# Minibinder variants against a Lactobacillaceae single-stranded DNA-binding protein

A surface of loops and strands rich in charged and polar side chains poses a chemical problem: water already solvates those groups well, so a binder has to make up for the water it displaces. The site considered here, on a single-stranded DNA-binding protein from Lactobacillaceae, is such a surface, and the binder is a 68-residue minibinder that meets it with two helices. All structures and effects on binding below are computed, not measured, and reflect how a structure prediction model judges the interface.

Target sequence: MKKNKRTALQKLGTDQRFHFYGEFKKYGFKYTDYYKKHAVPTILLLNIKLLSNDNTIFITDHLWFNLTKGFKQLGLLHVGDKISFNGRVDSYTKGYLRTDKDYDIVRPTKIKLEEQIVRPEWYLEENWKICNCIYDMYFTDYQTRGIMKPYRHY

Starting binder sequence: QSPWENFEEDFLDAFNLFVYFVQIDMVLAQGSDGAGRRYTFRQAQQDFRDFLRDVEDAYRKYLRDINQ

The predicted pose of the binder on its target:
Amino acid sequence: MKKNKRTALQKLGTDQRFHFYGEFKKYGFKYTDYYKKHAVPTILLLNIKLLSNDNTIFITDHLWFNLTKGFKQLGLLHVGDKISFNGRVDSYTKGYLRTDKDYDIVRPTKIKLEEQIVRPEWYLEENWKICNCIYDMYFTDYQTRGIMKPYRHY
Amino acid sequence: QSPWENFEEDFLDAFNLFVYFVQIDMVLAQGSDGAGRRYTFRQAQQDFRDFLRDVEDAYRKYLRDINQ
């Protein structure tokens, strides 16, 4: 089985920013604390590629990012929307004993929708409201998976 | 757009991310009823170092652009 999906990122190093490309799949949220009291919204991009010189290099099949102002400014995206951005490679540890090293792209900037398509604006600014909105967007999926709405008590 | 204007945009991008992470880290530090965690000096240093790395990259790009 394939276990090592992000060696292409490892080869880039962590010292500079690169130009990347991906396709929108869906929004999400992640908890930032152990007791699940706080969540932040996220965005899933598929088919991450590096745009370098005249070449396009496949990097990984997917990455999650924080739904920052730069991503929100693109509007409410549709599946398959093509997005470019600049980012820096960072490493982290994973696994039971934190012995497995893997890589992601952090601090994305210059986030652009590649086609000149107008999307409806995000009308919510507060992260907690956006997280609940995202839950409602995919309600059936979250309900089937037994995941509760992140801000039921606010 | 001039090399300087490109640097200004890169700087603002880096700064906006810095603000975002400070806000997230400060919310986490406030915690729950009477058991809040502190936004530490060490965490502030890390957020700021991440900002500085992006500014340094933007400045090096600026230097290359004006030397072309």
């Amino acid at each position: 089985m394939k276990k090592n999906k992000r060696t292409a990122l490892q080869k880039l190093g962590t010292d500079q920013r690169f130009h990347f490309y991906g396709e929108f799949k869906k929004y999400g949220f992640k908890y930032t604390d152990y007791y699940k009291k706080h969540a932040v919204p996220t965005i899933l991009l598929l088919n991450i590629k590096l745009l370098s010189n005249d070449n396009t290099i496949f990097i990984t099949d997917h990455l999650w990012f924080n739904l920052t102002k730069g991503f929100k400014q693109l509007g409410l995206l549709h599946v398959g929307d093509k997005i470019s951005f600049n980012g820096r490679v960072d490493s982290y540890t994973k696994g039971y004993l934190r012995t497995d090293k893997d890589y992601d792209i952090v601090r994305p900037t210059k986030i652009k929708l590649e086609e000149q398509i107008v999307r409806p604006e995000w009308y919510l600014e507060e992260n907690w409201k956006i997280c609940n909105c995202i839950y409602d967007m995919y309600f059936t999926d979250y309900q089937t998976r037994g995941i509760m709405k992140p801000y039921r008590h606010y | 757009q001039s090399p300087w204007e490109n640097f200004e945009e890169d700087f603002l991008d880096a700064f906006n991310l810095f603000v975002y992470f400070v806000q997230i880290d400060m919310v986490l530090a406030q915690g729950s009823d009477g058991a809040g965690r502190r936004y530490t000096f060490r965490q502030a240093q890390q957020d700021f170092r991440d900002f500085l790395r992006d500014v340094e990259d933007a400045y090096r790009k600026y230097l290359r652009d004006i030397n072309q």

In the starting model, binder helix 1 runs from target K110 past R107 and T68 to H38, while helix 2 faces target T14, R17, R88 and R107. Each variant is made from, and compared with, the baseline, meaning the best design up to that point.

## 1. R53E

Binder R53, on helix 2, hydrogen bonds to the backbone of target T14 and lies against target R88 despite their shared positive charge. Glutamate reverses the charge on the binder side.

Predicted binding is weaker, and the variant has no reliable placement on the target. Pairing an acid with target R88 looks attractive, but the arginine's hydrogen bonding and packing probably outweigh the repulsion.

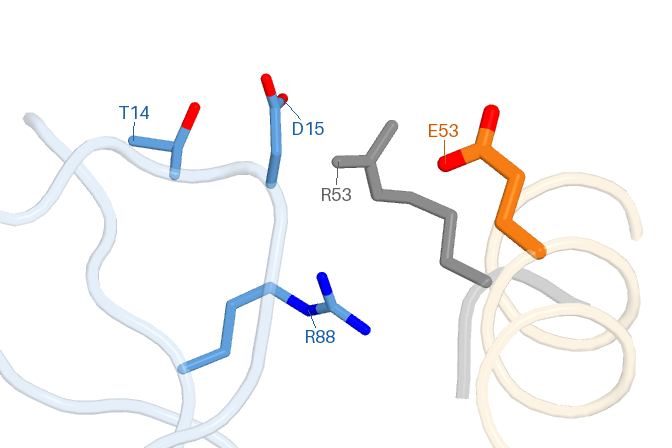
R53E laid onto the baseline pose near target T14, D15 and R88, with the old side chain gray, the new one orange and target residues blue. Here and below, any dashes link polar atoms that lie close in one sampled model; the text goes by what most predictions agree on, which may be fewer bonds.

## 2. R53L

The same arginine, beside target T14 and R88, becomes an uncharged, nonpolar leucine.

This variant also ranks lower, with an uncertain pose, so the starting design remains the baseline. Removing the like charge is apparently not enough, and the position seems to call for a long side chain that donates hydrogen bonds.

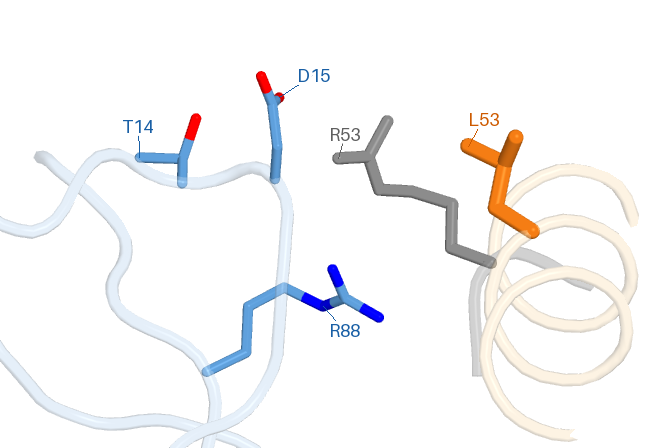
R53L laid onto the baseline pose, with target T14, D15 and R88.

## 3. Q43R

Binder Q43, on helix 2, has no consistent contact with the target. Arginine lengthens the side chain and adds a positive charge.

Predicted affinity rises sharply, and Q43R enters the baseline. R43 has no consistent partner either, although binder L17 now also rests on target T68. The contacts do not explain so large a gain.

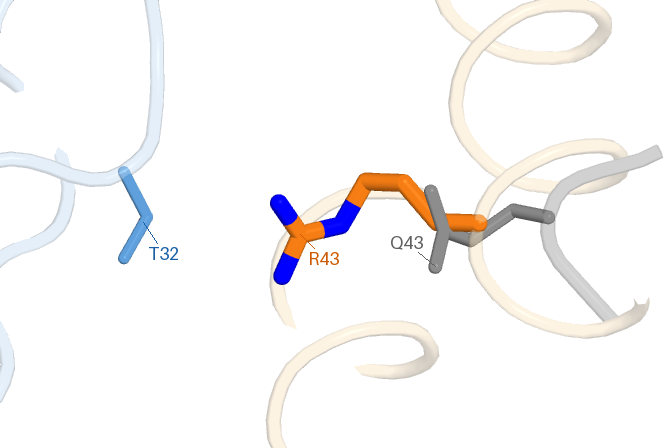
Q43R near target T32, with the previous binder laid onto the new pose.

## 4. E9Q and D54E

Binder E9, on helix 1, forms a salt bridge with target K110, and binder D54, on helix 2, pairs with target R17, R88 and R107. The mutations neutralize the first acid and lengthen the second.

The predicted effect is negative, and neither is kept. Q9 only grazes target K110. E54 retains its bridges to target R17 and R88 but merely rests against R107, which binder F21 now also touches. Lost charge pairing is a plausible cause, though this variant cannot divide the cost between the mutations.

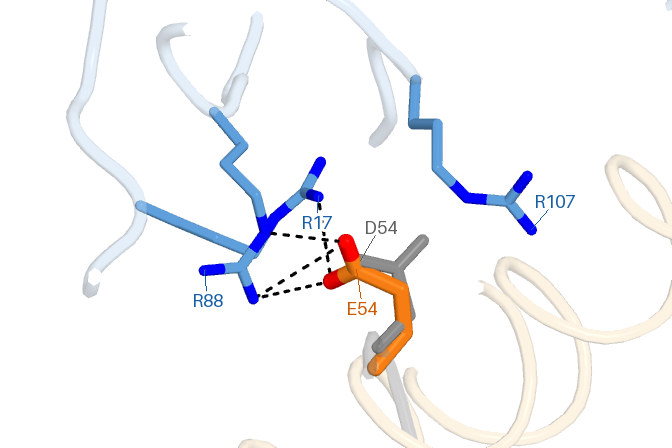
D54E with target R17, R88 and R107.

## 5. G31R

Binder G31, on helix 1, makes no lasting contact with the target. Arginine puts a long, charged side chain where there was none.

Predicted binding is essentially unchanged, and the baseline keeps glycine. R31 reaches target H38, and binder E9 adds packing against target K110. An extra contact need not bring a benefit, perhaps because ordering a flexible side chain costs about as much as it returns.

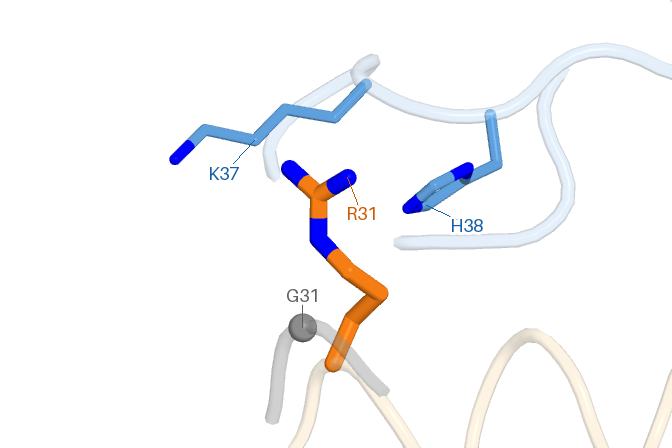
G31R with target K37 and H38.

## 6. L17Q and Y20L

On helix 1, binder L17 lies against target T68 and R107, and binder Y20 against target N66 and T68. This variant makes the first polar and replaces the second's aromatic ring with a smaller, branched side chain.

It ranks far lower and is set aside. The binder adopts a different pose, with Q17 hydrogen bonding to the backbone of target R6 and L20 brushing target A8, I57 and F58. The move suggests that one or both original residues help seat helix 1.

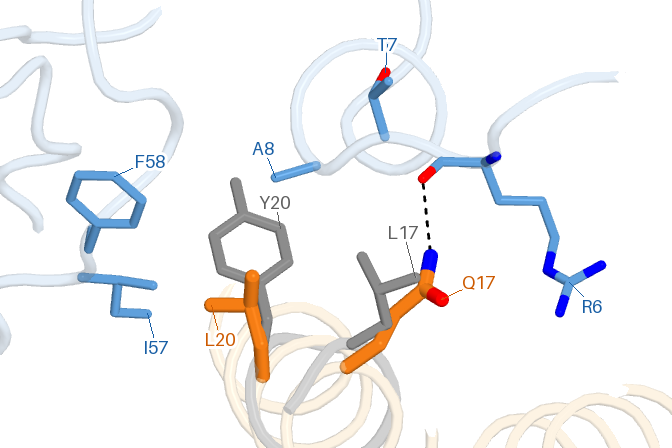
L17Q and Y20L with target R6, T7, A8, I57 and F58, the baseline binder laid onto the new pose.

## 7. D54E

Binder D54, the partner of target R17, R88 and R107, now becomes glutamate on its own, keeping its charge and gaining a methylene group.

Predicted affinity falls steeply, and no dependable pose emerges. The arginine cluster probably needs the carboxylate at aspartate's shorter reach. The contacts leave open why the loss is larger here than alongside E9Q.

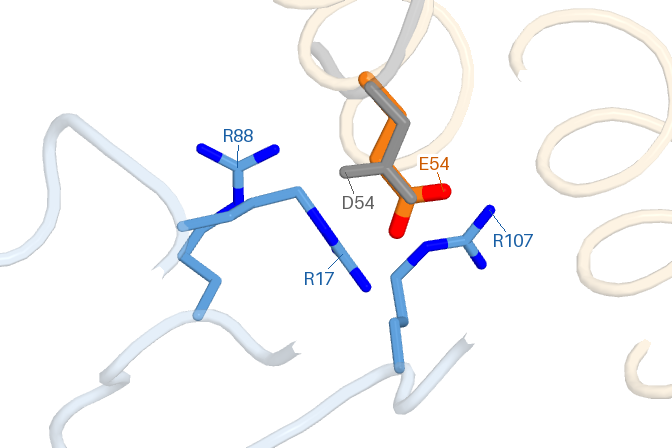
D54E laid onto the baseline pose, with target R17, R88 and R107.

## 8. R53K

In the current baseline, binder R53 hydrogen bonds to the backbone and side chain of target T14, forms a salt bridge with target D15 and leans on target R88. Lysine preserves the charge but ends in an amine.

The variant is a poorer predicted binder, so arginine stays. K53 keeps the contacts with target D15 and R88, and binder E9 gains packing on target K110, but the hydrogen bonds to target T14 disappear. Arginine's broad guanidinium group thus seems to offer more than charge.

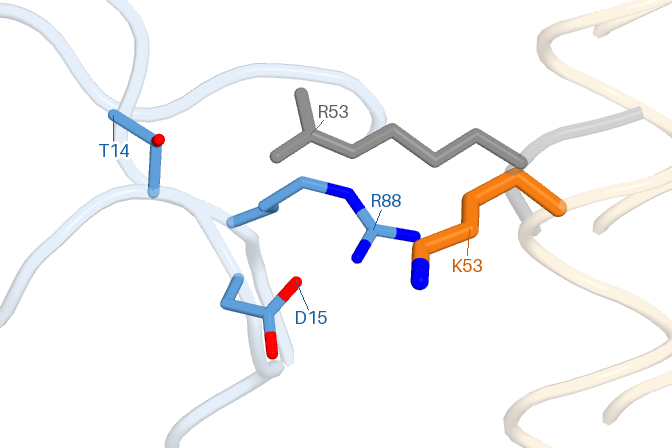
R53K with target T14, D15 and R88.

## 9. Y20L

Binder Y20, which covers target N66 and T68, becomes leucine while binder L17 stays in place.

Predicted binding is much weaker, and the binder cannot be placed with confidence. Leucine is hydrophobic but lacks tyrosine's reach, flat ring and hydroxyl, any of which may matter on this polar patch.

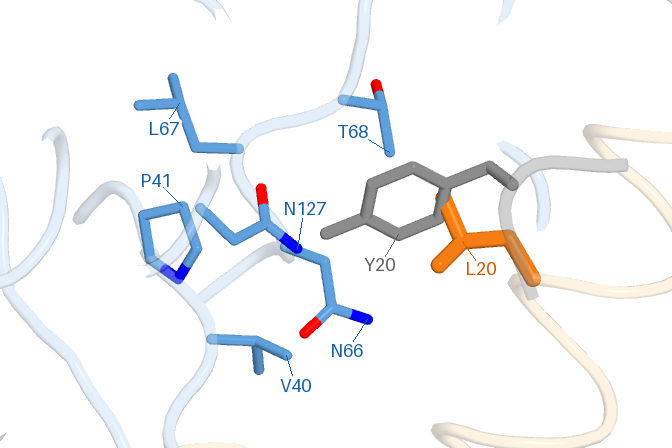
Y20L with target V40, P41, N66, L67, T68 and N127.

## 10. E9R

Binder E9 shares target K110 with binder D10 and D13, each forming a salt bridge. Arginine introduces a positive charge into this acidic group.

The predicted effect is strongly negative, with no trustworthy pose to inspect. The likely reason is that attraction to the target lysine turns into repulsion.

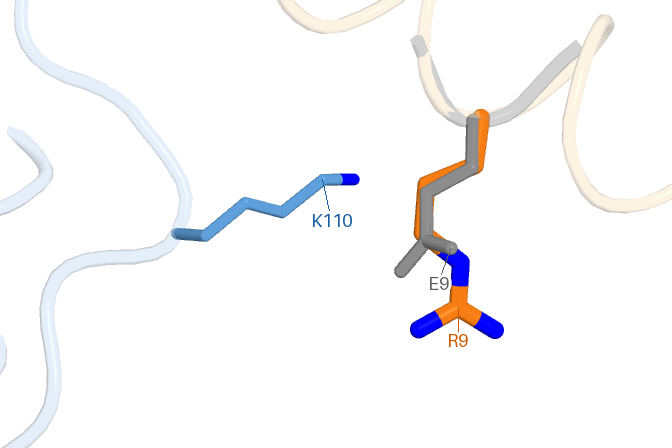
E9R laid onto the baseline pose, with target K110.

## 11. D54Y

Tyrosine replaces binder D54 amid target R17, R88 and R107, offering a ring that could in principle stack with arginine.

The variant ranks far below the baseline, and its position on the target is unresolved. Together with D54E, this suggests that the cluster favors both a negative charge and a compact side chain.

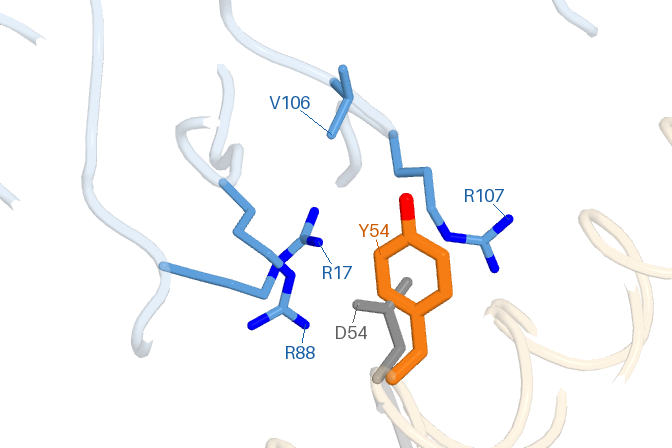
D54Y laid onto the baseline pose, with target R17, R88, V106 and R107.

## 12. V27Y and D57G

Binder V27, on helix 1, touches target H38, and binder D57, on helix 2, forms a salt bridge with target R88. One becomes aromatic and the other loses its side chain.

Predicted binding is stronger, and both mutations join the baseline. Y27 lies against target H38, while G57 has no regular contact. Binder R53 switches its salt bridge from target D15 to D90, and binder Y20 leaves target N66. A ring may suit the histidine better, or removing the acid may free binder R53 to reorient, but neither mutation is tested alone.

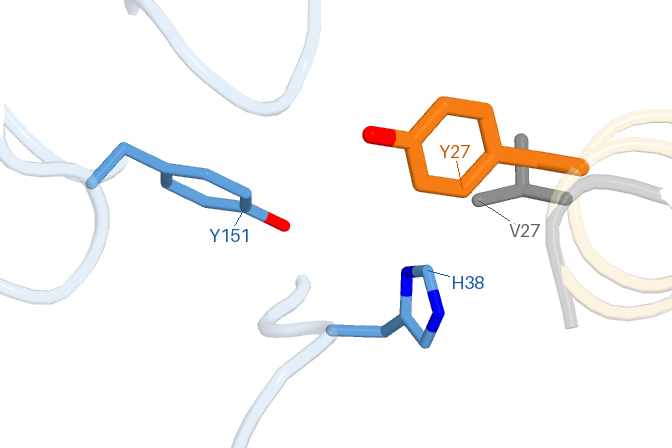
V27Y with target H38 and Y151.

## 13. T40Y

Binder T40, on helix 2, has no persistent partner on the target. Tyrosine carries a hydroxyl much farther out, on an aromatic ring.

The result is a better predicted binder and becomes the baseline. Y40 packs against target D33 and hydrogen bonds to the backbone of target Y34. Binder R43 now hydrogen bonds to the backbone and side chain of target T32, and binder Y20 to target N127, while binder I24 loses target V40. The longer side chain plausibly ties helix 2 to this target loop.

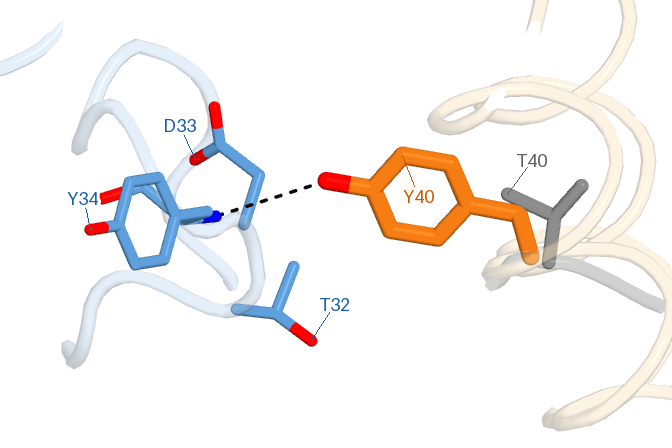
T40Y with target T32, D33 and Y34.

## 14. L17K

Binder L17 sits against target T68 and R107. Lysine keeps a hydrocarbon stretch but adds a charged tip.

Predicted affinity falls a long way, and the model finds no convincing pose. A positive charge here would probably be partly buried and repelled by target R107, besides giving up leucine's branched packing surface.

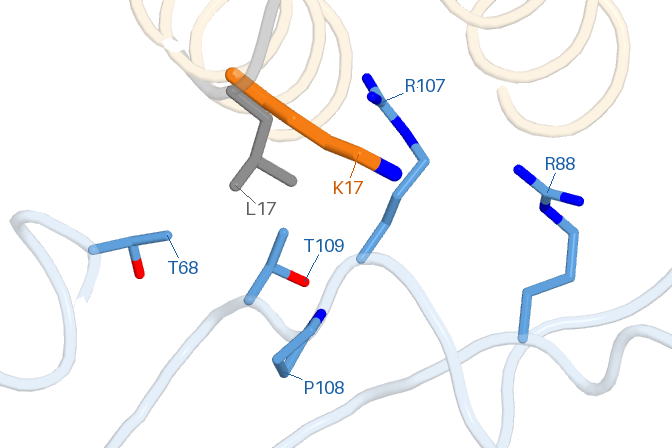
L17K laid onto the baseline pose, with target T68, R88, R107, P108 and T109.

## 15. F21L and D50E

Binder F21, on helix 1, rests on target N66, and binder D50, on helix 2, on target R107. The mutations shrink the first and extend the second.

The pair ranks much lower and is dropped. L21 only skims target R107, while E50 stays against it and gains a salt bridge to target R88. Elsewhere, binder E9 loses its bridge to target K110, and binder A14 and Y20 lose their hydrogen bonds to target R107 and N127, respectively. The new bridge seems not to offset a loosened helix 1, for which either mutation could be responsible.

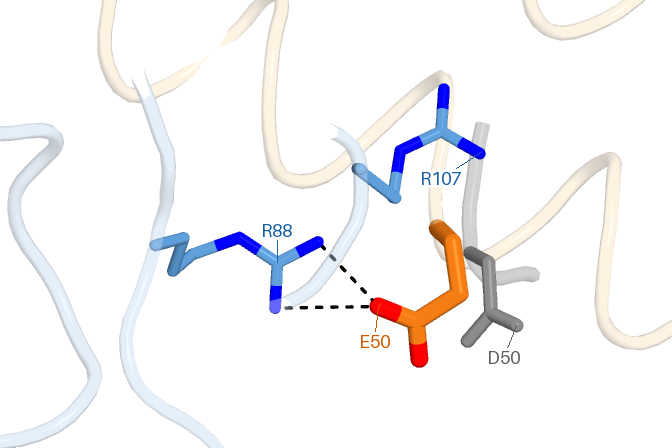
D50E with target R88 and R107.

## 16. L17Q and Y20L

The mutations of variant 6 are applied to the current baseline, where binder L17 touches target T68 and R107, and binder Y20 touches target T68 and hydrogen bonds to target N127.

Predicted binding is again far weaker. The pose changes, with L20 against target N4 and Q17 only just reaching it. The contacts added since variant 6 apparently cannot hold the original arrangement.

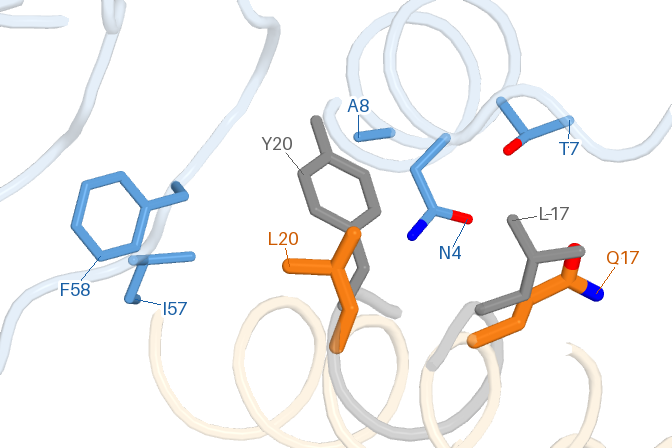
L17Q and Y20L with target N4, T7, A8, I57 and F58, the baseline binder laid onto the new pose.

## 17. L17Q

Binder L17 alone becomes glutamine, putting a neutral amide beside target T68 and R107.

This is a far poorer predicted binder, without a well-defined pose. Since both glutamine and lysine fare badly, charge alone cannot be the explanation, and the position most likely depends on nonpolar packing.

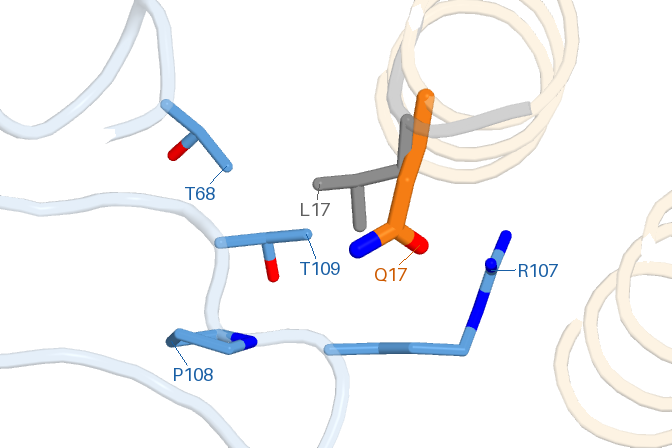
L17Q laid onto the baseline pose, with target T68, R107, P108 and T109.

## 18. Y40F and R53Q

Binder Y40 contacts target D33 and the Y34 backbone, while binder R53 engages target T14, R88 and D90. The mutations remove the tyrosine's hydroxyl and the arginine's charge.

The predicted effect is large and negative, so the baseline stands. F40 makes only glancing contact with target T32 and D33. Q53 hydrogen bonds to target R88 and the T14 backbone but has no bridge to D90. Binder E9 also loses its bridge to target K110, and binder R43 its hydrogen bond to the target T32 side chain. Both mutations may contribute, and their shares cannot be separated.

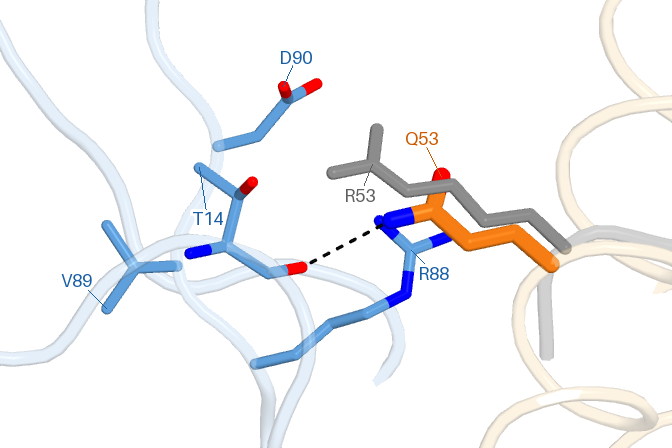
R53Q with target T14, R88, V89 and D90.

## The best design and what the target favors

The best design is variant 13, which carries V27Y, T40Y, Q43R and D57G. It ranks far higher than the start, and its interface is predicted with confidence.

Final binder sequence: QSPWENFEEDFLDAFNLFVYFVQIDMYLAQGSDGAGRRYYFRRAQQDFRDFLRDVEGAYRKYLRDINQ

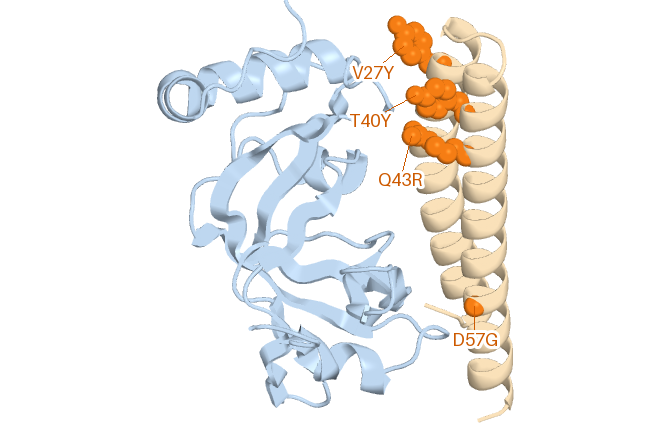
The whole final complex, with the target pale blue, the binder pale orange and side chains that differ from the start as orange spheres.

The predictions favor acids placed precisely against the target's basic residues: binder E9, D10 and D13 around target K110, and a short aspartate at binder position 54 among target R17, R88 and R107. Helix 1 appears to be seated by nonpolar L17 against target T68 and R107, and by aromatic Y20 against target T68 and N127. At binder position 53, arginine is preferred, reaching target T14 and D90 despite the nearby positive charge.

Toward the edge of the site, the predictions favor binder Y40 and R43 along the target loop from T32 to Y34. Binder Y27 against target H38 is also favored, though only tested together with G57.

They argue against polar residues at binder position 17, leucine at 20, a positive charge at 9, larger side chains at 54, and even the conservative lysine at 53. Matching charge is a useful start on this surface, but the modelled interface depends on side-chain length, shape and hydrogen bonding as well.